Reading a nanobody interface with a Sphingomonas PilZ protein

The starting design is a 120-residue nanobody modelled against a PilZ domain-containing protein from an unclassified Sphingomonas. Nothing here has been made or tested, and all structures and binding effects are computed.

Target sequence: MNTAGLRTSIDDRSEPRIDVIHRTRLTGADGVDRLVTVVNVSARGLMVRVEGDHAEGDCVQIILPRVGKVAAQVRWSLGGRIGCRLDRMIGMSDYHAILQAMRRA

Starting binder: QVQLQESGGGLVQPGGSLRLSCAASGLSFPVFAGSWYRQAPGKERELVATTFTEGGTTQYADSVKGRFTISRDNAKNTVSLQMNSLKPEDTAVYYCNLMYDIDGDPYRYWGQGTQVTVSS

Backbone model:
């Protein structure tokens, strides 16, 4: 059903959310750099486990494989998780490369 | 159209128990988080407990840890709160909240509230 070949040929199509466990760094609105865990990713959104308080509307930066630091806005915060909407949608080829990097074991 | 049905509130003596239930219908997406909040008269609404689909984890306000247990039945889209060893300070209107996330954007649904009163 879901094949890597089919998905890689569609640049503008929205990808479903993918559950991951990817440790990286997040710079909060307070400028503080924290080790965090990305737990869900799509071309336009991230769900991150992070300590500390993060308010809706906060601007954050998150380091992702292949594309480096990306800017996002916190859209919800609950129980040490935040939902972030990326300022710019990740292009499909970059998104697939990010997923490959996150899923390597 | 999403509809939430809350039940299980009522009047109980200190030390007693109640079980709150919140059943959802009309959902088009898997619920990411189910929560119970409460609001006592004259106070801000506060989070009591949350269950997350991610990781299957639960979290509780310090004031209810060890006394309350949140659980979920994914097949019925139901979130429940077992409340044991109730104290007068647990008196409040309890609200169910269900949330799902699409590309970072939250969608939240609230119940109407159910009164819990703990009094002699």
């Amino acid at each position: 059903m879901n094949t890597a070949g089919l998905r890689t040929s569609i640049d503008d199509r929205s990808e479903p959310r993918i559950d991951v466990i990817h440790r990286t760094r997040l710079t909060g609105a307070d400028g503080v750099d924290r080790l965090v865990t990305v737990v869900n990713v799509s071309a336009r959104g991230l769900m991150v486990r992070v300590e500390g308080d993060h308010a809706e509307g906060d601007c954050v930066q998150i380091i992702l494989p292949r594309v480096g630091k990306v800017a996002a806005q916190v859209r919800w915060s609950l129980g040490g998780r935040i939902g972030c909407r990326l300022d710019r949608m990740i292009g499909m080829s970059d998104y697939h490369a990010i997923l490959q990097a996150m899923r390597r074991a | 159209q999403v509809q939430l049905q809350e039940s299980g509130g009522g009047l109980v003596q200190p030390g007693g128990s109640l079980r709150l239930s919140c059943a959802a219908s009309g959902l088009s997406f898997p619920v990411f988080a189910g929560s119970w909040y409460r609001q006592a008269p004259g106070k801000e609404r506060e989070l009591v407990a949350t269950t997350f689909t991610e990781g299957g984890t639960t979290q509780y306000a310090d004031s209810v840890k060890g006394r309350f247990t949140i659980s979920r039945d994914n097949a019925k889209n139901t979130v429940s709160l077992q409340m044991n060893s109730l104290k007068p300070e647990d008196t409040a209107v309890y609200y169910c909240n269900l949330m799902y996330d699409i590309d970072g954007d939250p969608y939240r649904y609230w119940g109407q509230g159910t009164q819990v009163t703990v009094s002699s």

Numbering is sequential along each chain, with no antibody scheme. The binder's F32 in CDR1 and M99, D101 and P106 in CDR3 gather around W76 on a target strand. In CDR2, T50 and F52 rest on target L78, while E54 pairs with target R49 and R81. CDR3 adds further salt bridges: D101 to target R17, D105 to target R75 and R85, and R108 to target E56. Each candidate makes substitutions in the incumbent, the best binder so far, and is compared with it.

True or false: F52T+D103L would outperform the incumbent in binding the target.

Prediction: False, it falls far short, with no reliable pose. Binder F52 gives up a ring that covers target L78, G79 and R81, and leucine cannot reproduce D103's side-chain hydrogen bond to target S42. Either loss could matter.

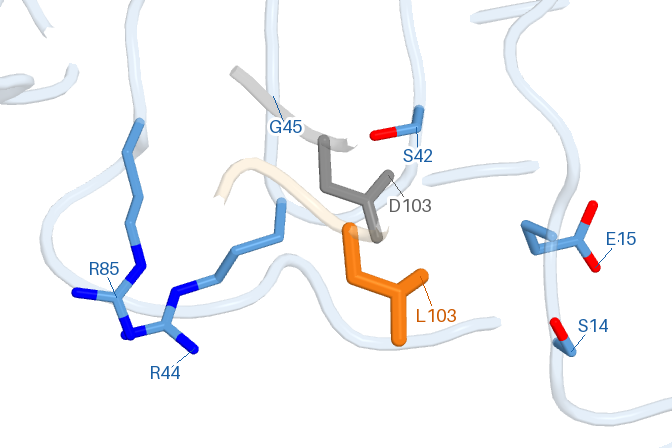
D103L near target S42, R44 and R85, with the old side chain gray, the new one orange and target residues blue. The close-ups each come from a single predicted structure, whose polar contacts are dashed; the discussion ignores those that don't recur across predictions.

Would you expect F32W+R108D to loosen the binder's hold?

Prediction: Yes, greatly, and the binder's placement becomes uncertain. Tryptophan may crowd the spot where binder F32 meets target M47 and W76, while R108D turns the salt-bridge partner of target E56 into a like charge.

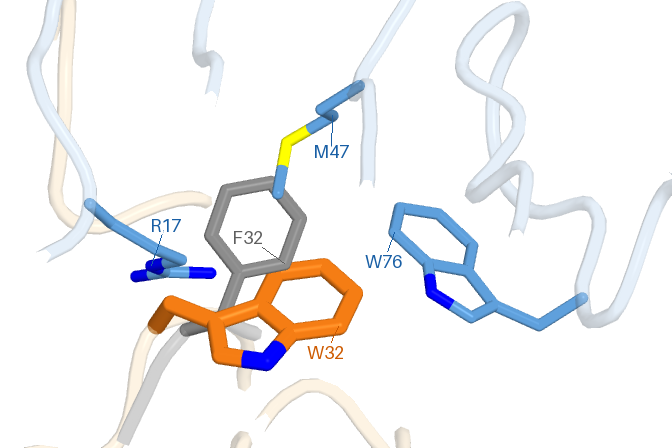
F32W laid onto the earlier pose, with target R17, M47 and W76.

If you tried S28R+F29E+D105E, what would you anticipate for binding?

Prediction: An improvement, and this candidate becomes the incumbent. Binder R28 gains a salt bridge to target D11, while position 29 makes no steady contact before or after. E105 keeps the bridges to target R75 and R85 and now lies against both, plausibly thanks to its extra methylene. The credit cannot be divided among the three.

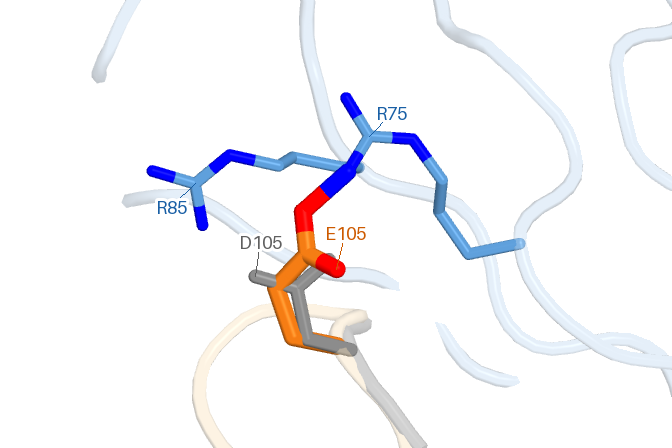
D105E with target R75 and R85.

Does T58I+P106A weaken or strengthen the association?

Prediction: Neither, so the incumbent stays. Binder position 58 has no steady contact in either form. Alanine at 106 keeps target W76 but loses R75, perhaps offset by new packing of binder T57 on target R81 and binder M99 on target L78.

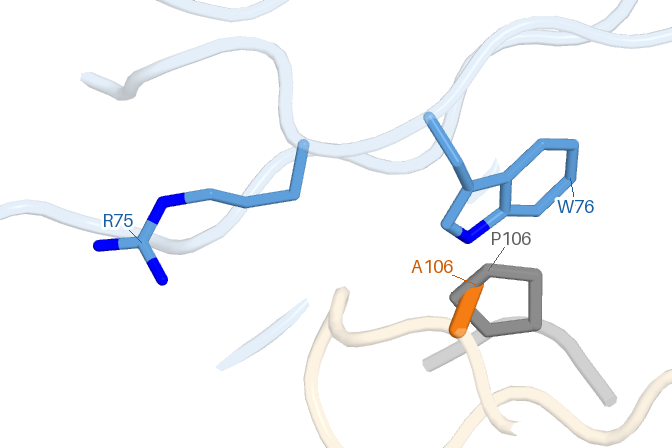
P106A with target R75 and W76.

Is binding preserved in S35D+D101Q?

Prediction: No, it is sharply reduced, and no dependable pose emerges. S35D puts a charge where serine grazes the hydrophobic target L78, and D101Q alters a hydrogen-bond partner of target W76. Both are possible causes.

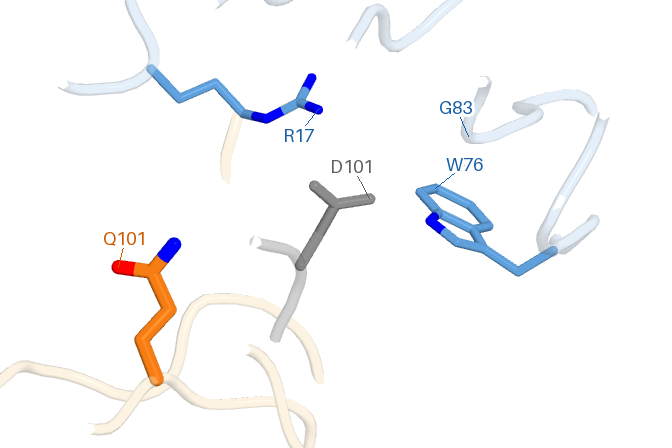
D101Q laid onto the earlier pose, with target R17, W76 and G83.

Does F52L+D101P+D103S outperform the incumbent?

Prediction: No, it does far worse and cannot be placed with confidence. Proline removes binder D101's hydrogen bond to target W76 and constrains the loop. Serine may not replace D103's bonds to target S14 and S42. The effect of leucine, replacing the ring against target L78 and R81, cannot be separated here.

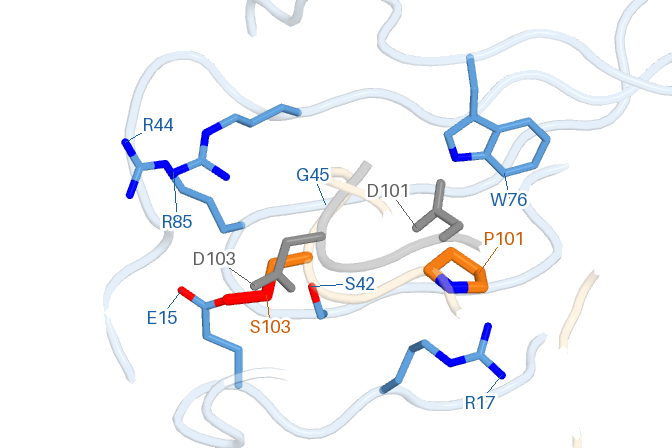
D103S and D101P with target R17, S42, R44 and W76.

True or false: V31P+F52L would outperform the incumbent.

Prediction: True, and both substitutions are carried forward. Binder L52 keeps phenylalanine's contacts with target L78 and R81 and adds G79, suggesting that a branched hydrophobe fits this turn well. Position 31 has no steady contact either way, though proline might help by stiffening CDR1. The preceding candidate's decline now points toward its CDR3 substitutions.

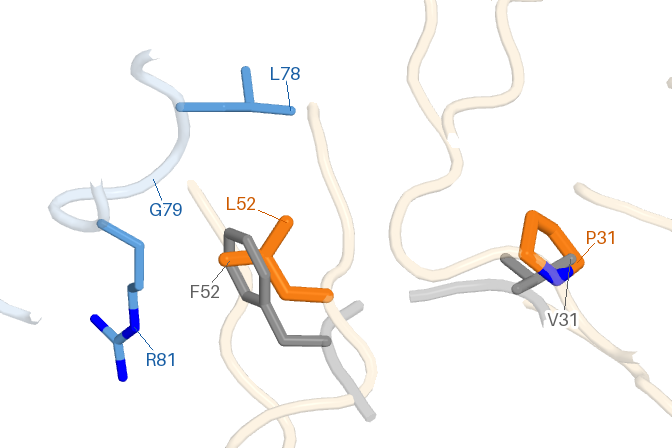
F52L and V31P with target L78, G79 and R81.

Would you expect L52W+E54D+D103S to loosen the hold?

Prediction: Yes, severely. Binder W52 reaches target W76 but leaves G79. D54 keeps the bridge to target R81, yet loses V39 and sits near the like-charged target D19. S103 trades target S14, S42 and R44 for a hydrogen bond to E15. Binder T57 and Q59 also lose their hydrogen bonds.

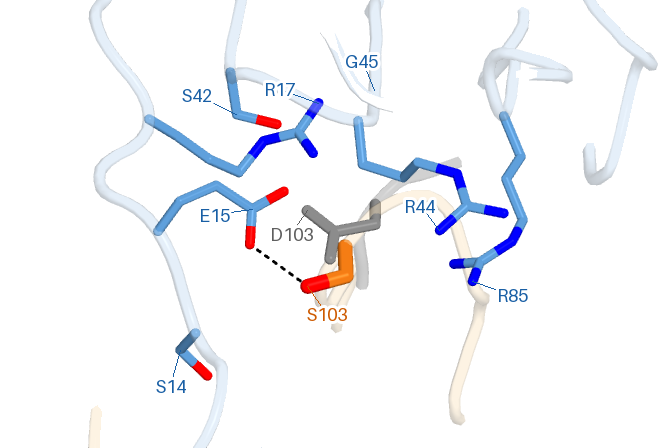
D103S with target S14, E15, S42 and R44.

What would you anticipate from R28T+E29F+D101T?

Prediction: A large decline. Binder R28 no longer has a steady contact in this incumbent, and T28 only brushes target L6, while position 29 stays unengaged. D101 is the likelier source: it touches target R17, M47 and W76, with a salt bridge to R17 and a hydrogen bond to W76. Threonine keeps only the W76 packing.

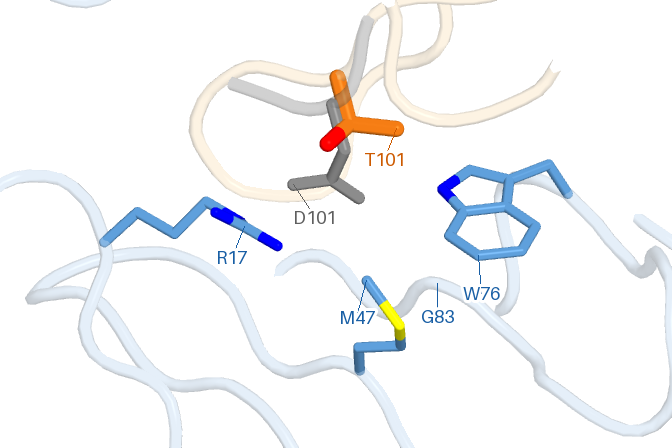
D101T with target R17, M47 and W76.

Does P106F+R108K weaken or strengthen the association?

Prediction: It weakens it. Binder K108 preserves the bridge to target E56, but F106 leaves target R75 and spreads across R17, W76 and G83. The pose shifts and CDR2 loses contacts with target G79, perhaps the price of accommodating the ring.

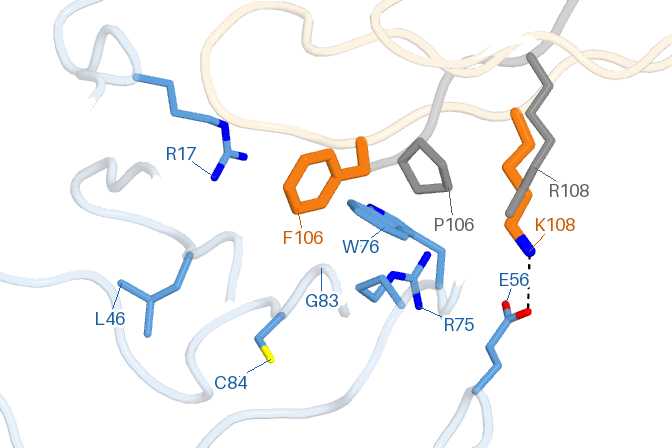
P106F and R108K with target R17, E56, R75 and W76.

Is binding preserved in T50V+I102P+P106A?

Prediction: No, it is much reduced. Binder V50 still meets target L78 and position 102 remains peripheral, but A106 only skims target R75 and W76. Binder D101 loses packing on target M47 and W76, and D103 its bond to target S42. Since P106A appears in an earlier tie, loop distortion by P102 is a reasonable suspicion.

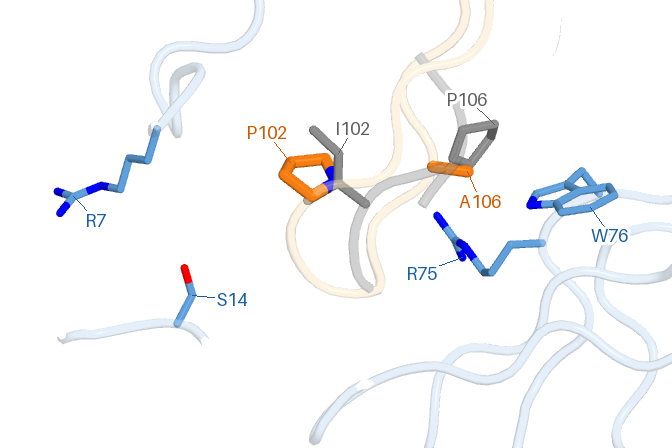
I102P and P106A with target S14, R75 and W76.

Does D101G+G104D outperform the incumbent?

Prediction: No, it underperforms badly. Glycine at 101 abandons target R17, M47 and W76. Binder G104 lies lightly against a stretch including target G45, G83 and C84, whereas aspartate presses on R44 and R85. The pose shifts and binder D103 loses both those arginines, suggesting that its new neighbour displaces it.

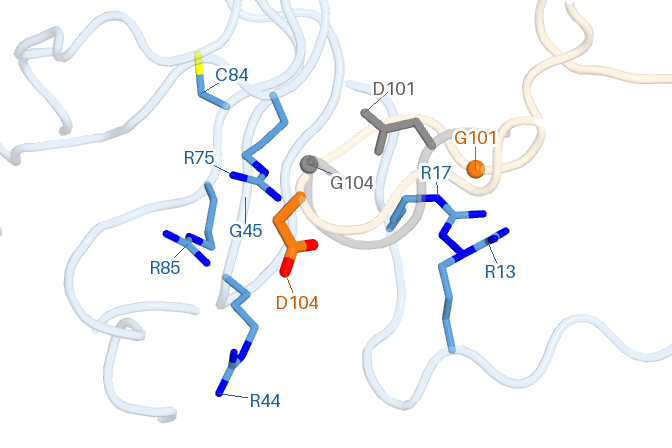
G104D and D101G with target R17, R44 and R85.

True or false: I102L+G104V would outperform the incumbent.

Prediction: False, it is far weaker. Binder L102 gains target I10, but V104 moves onto target R44 and R85, as aspartate does. Binder D103 again loses hydrogen bonds to target S14 and R85. Similar disruption from charged and nonpolar residues suggests a shortage of room at 104.

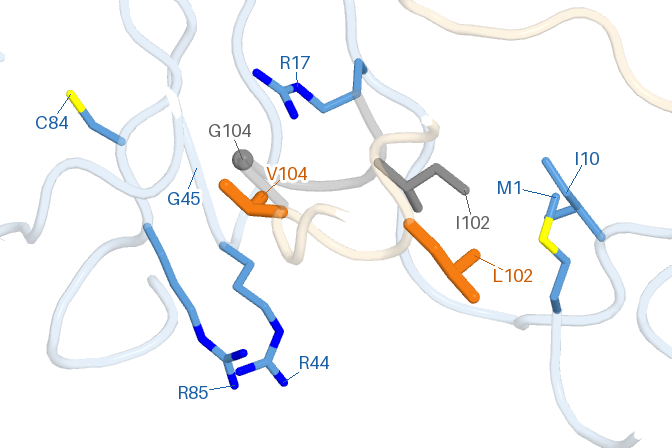
G104V and I102L with target I10, R44 and R85.

Would you expect D101Y+I102L to loosen the hold?

Prediction: Yes, it loosens. Binder Y101 lies on target W76 and G83 and bonds to the backbone of L46 and C84, but forfeits the R17 salt bridge. Binder L102 finds no steady partner, and T50 loses target L78. The new contacts apparently do not repay the losses.

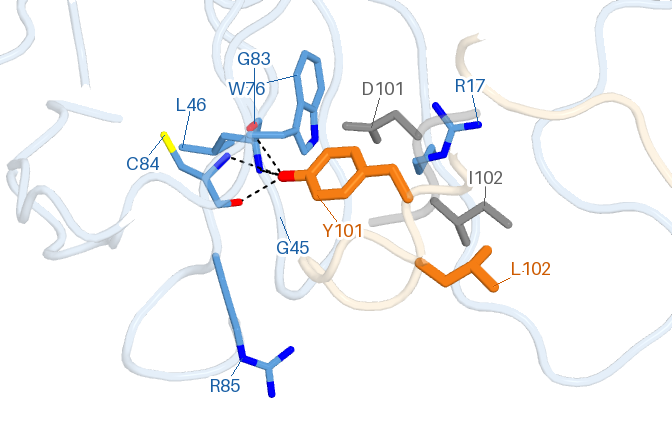
D101Y and I102L with target R17, L46, W76 and C84.

If you tried D101Y+E105W+P106D, what would you anticipate?

Prediction: Essentially no change, and the incumbent stays. In a shifted pose, binder Y101 rests on target R17 and bonds to N40, while W105 exchanges salt bridges for packing on target R44 and R85. D106 trades proline's packing for a hydrogen bond to target W76, possibly taking over part of binder D101's role.

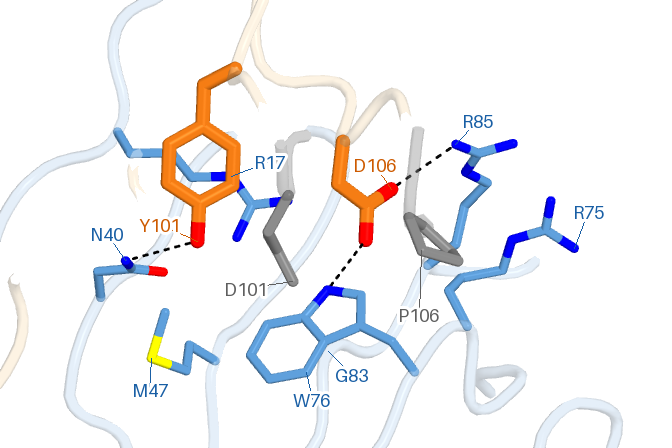
D101Y and P106D with target R17, N40 and W76, the old binder laid onto the new pose.

Does E54D+R108N weaken or strengthen the association?

Prediction: Neither, and the candidate is not kept. Binder D54 loses target V39 but retains the R81 bridge, while N108 gives up target E56. Those lost contacts seem dispensable here.

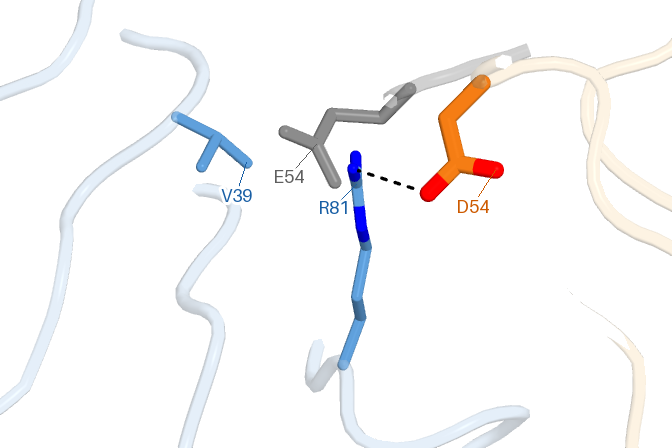
E54D with target V39 and R81.

Is binding preserved in D101T+D103G+G104H?

Prediction: No, it is reduced. Binder H104 settles against target R17, G45 and L46 and bonds to S42 and the G45 backbone. However, T101 offers target R17 only a hydrogen bond, and G103 swaps its former contacts for a backbone bond to that same arginine. Removing two acids from this basic patch may outweigh histidine's gains.

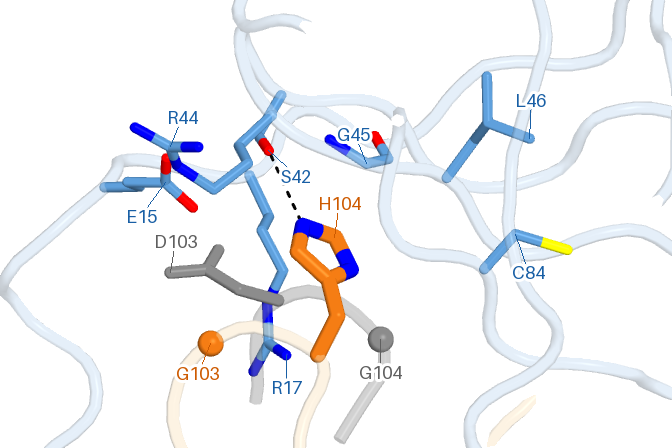
G104H and D103G with target R17, S42, G45 and L46.

Does F32L+T57S+E105D outperform the incumbent?

Prediction: No, it falls far behind. Binder L32 still touches target M47 and W76, but S57 loses threonine's hydrogen bond and packing with target R81. D105 keeps both salt bridges while losing packing on target R75. Three smaller side chains may add up to a looser fit, though the contacts only partly explain so large a drop.

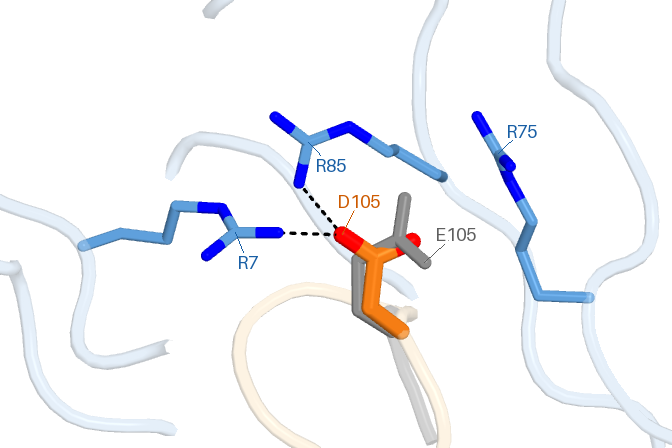
E105D with target R75 and R85.

True or false: A33V+E54W+D103Y would outperform the incumbent.

Prediction: False, it is far worse, with no trustworthy pose. Bulky aromatics replace the acids that engage target R81, S14 and S42, and valine enlarges a residue that grazes target L78. Lost charge and crowding are both plausible.

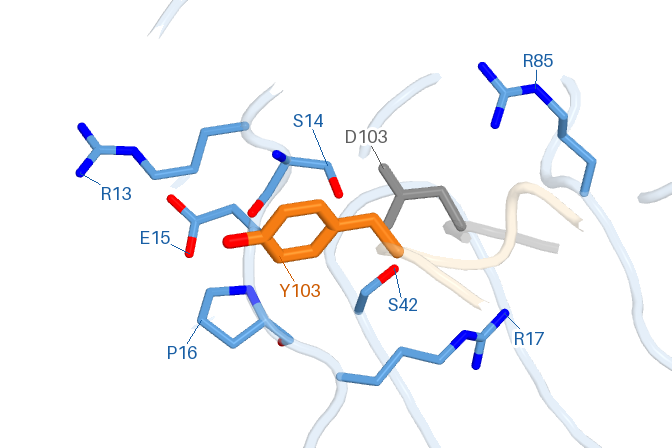
D103Y laid onto the earlier pose, with target S14, S42 and R85.

The best design overall carries S28R+F29E+V31P+F52L+D105E. It is predicted to bind far better than the start, with moderate confidence in the modelled interface.

Final binder: QVQLQESGGGLVQPGGSLRLSCAASGLREPPFAGSWYRQAPGKERELVATTLTEGGTTQYADSVKGRFTISRDNAKNTVSLQMNSLKPEDTAVYYCNLMYDIDGEPYRYWGQGTQVTVSS

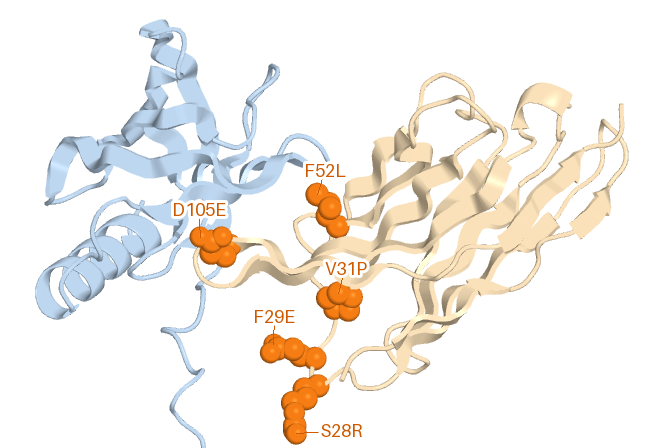
The whole final complex, with the target pale blue, the binder pale orange and side chains that differ from the start as orange spheres.

The predictions favor a binder that covers the target's hydrophobic M47, W76 and L78 and meets the surrounding arginines with acids. Binder F32, M99 and P106 supply nonpolar packing on target W76, while T50 and a medium-sized hydrophobe at 52 cover target L78. An acid at binder 54 and threonine at 57 engage target R81, and Q59 bonds to the backbone of target G79.

In CDR3, they favor aspartate at 101 for target R17 and W76, aspartate at 103 for target S14 and S42, glycine at 104, and glutamate at 105 for target R75 and R85. Binder positions 58 and 108 appear more forgiving, although every preference is inferred from combined substitutions. The changes to avoid are removing the CDR3 acids without compensation, placing proline at 101 or 102, adding a side chain at 104, and probably putting tryptophan at 32, 52 or 54.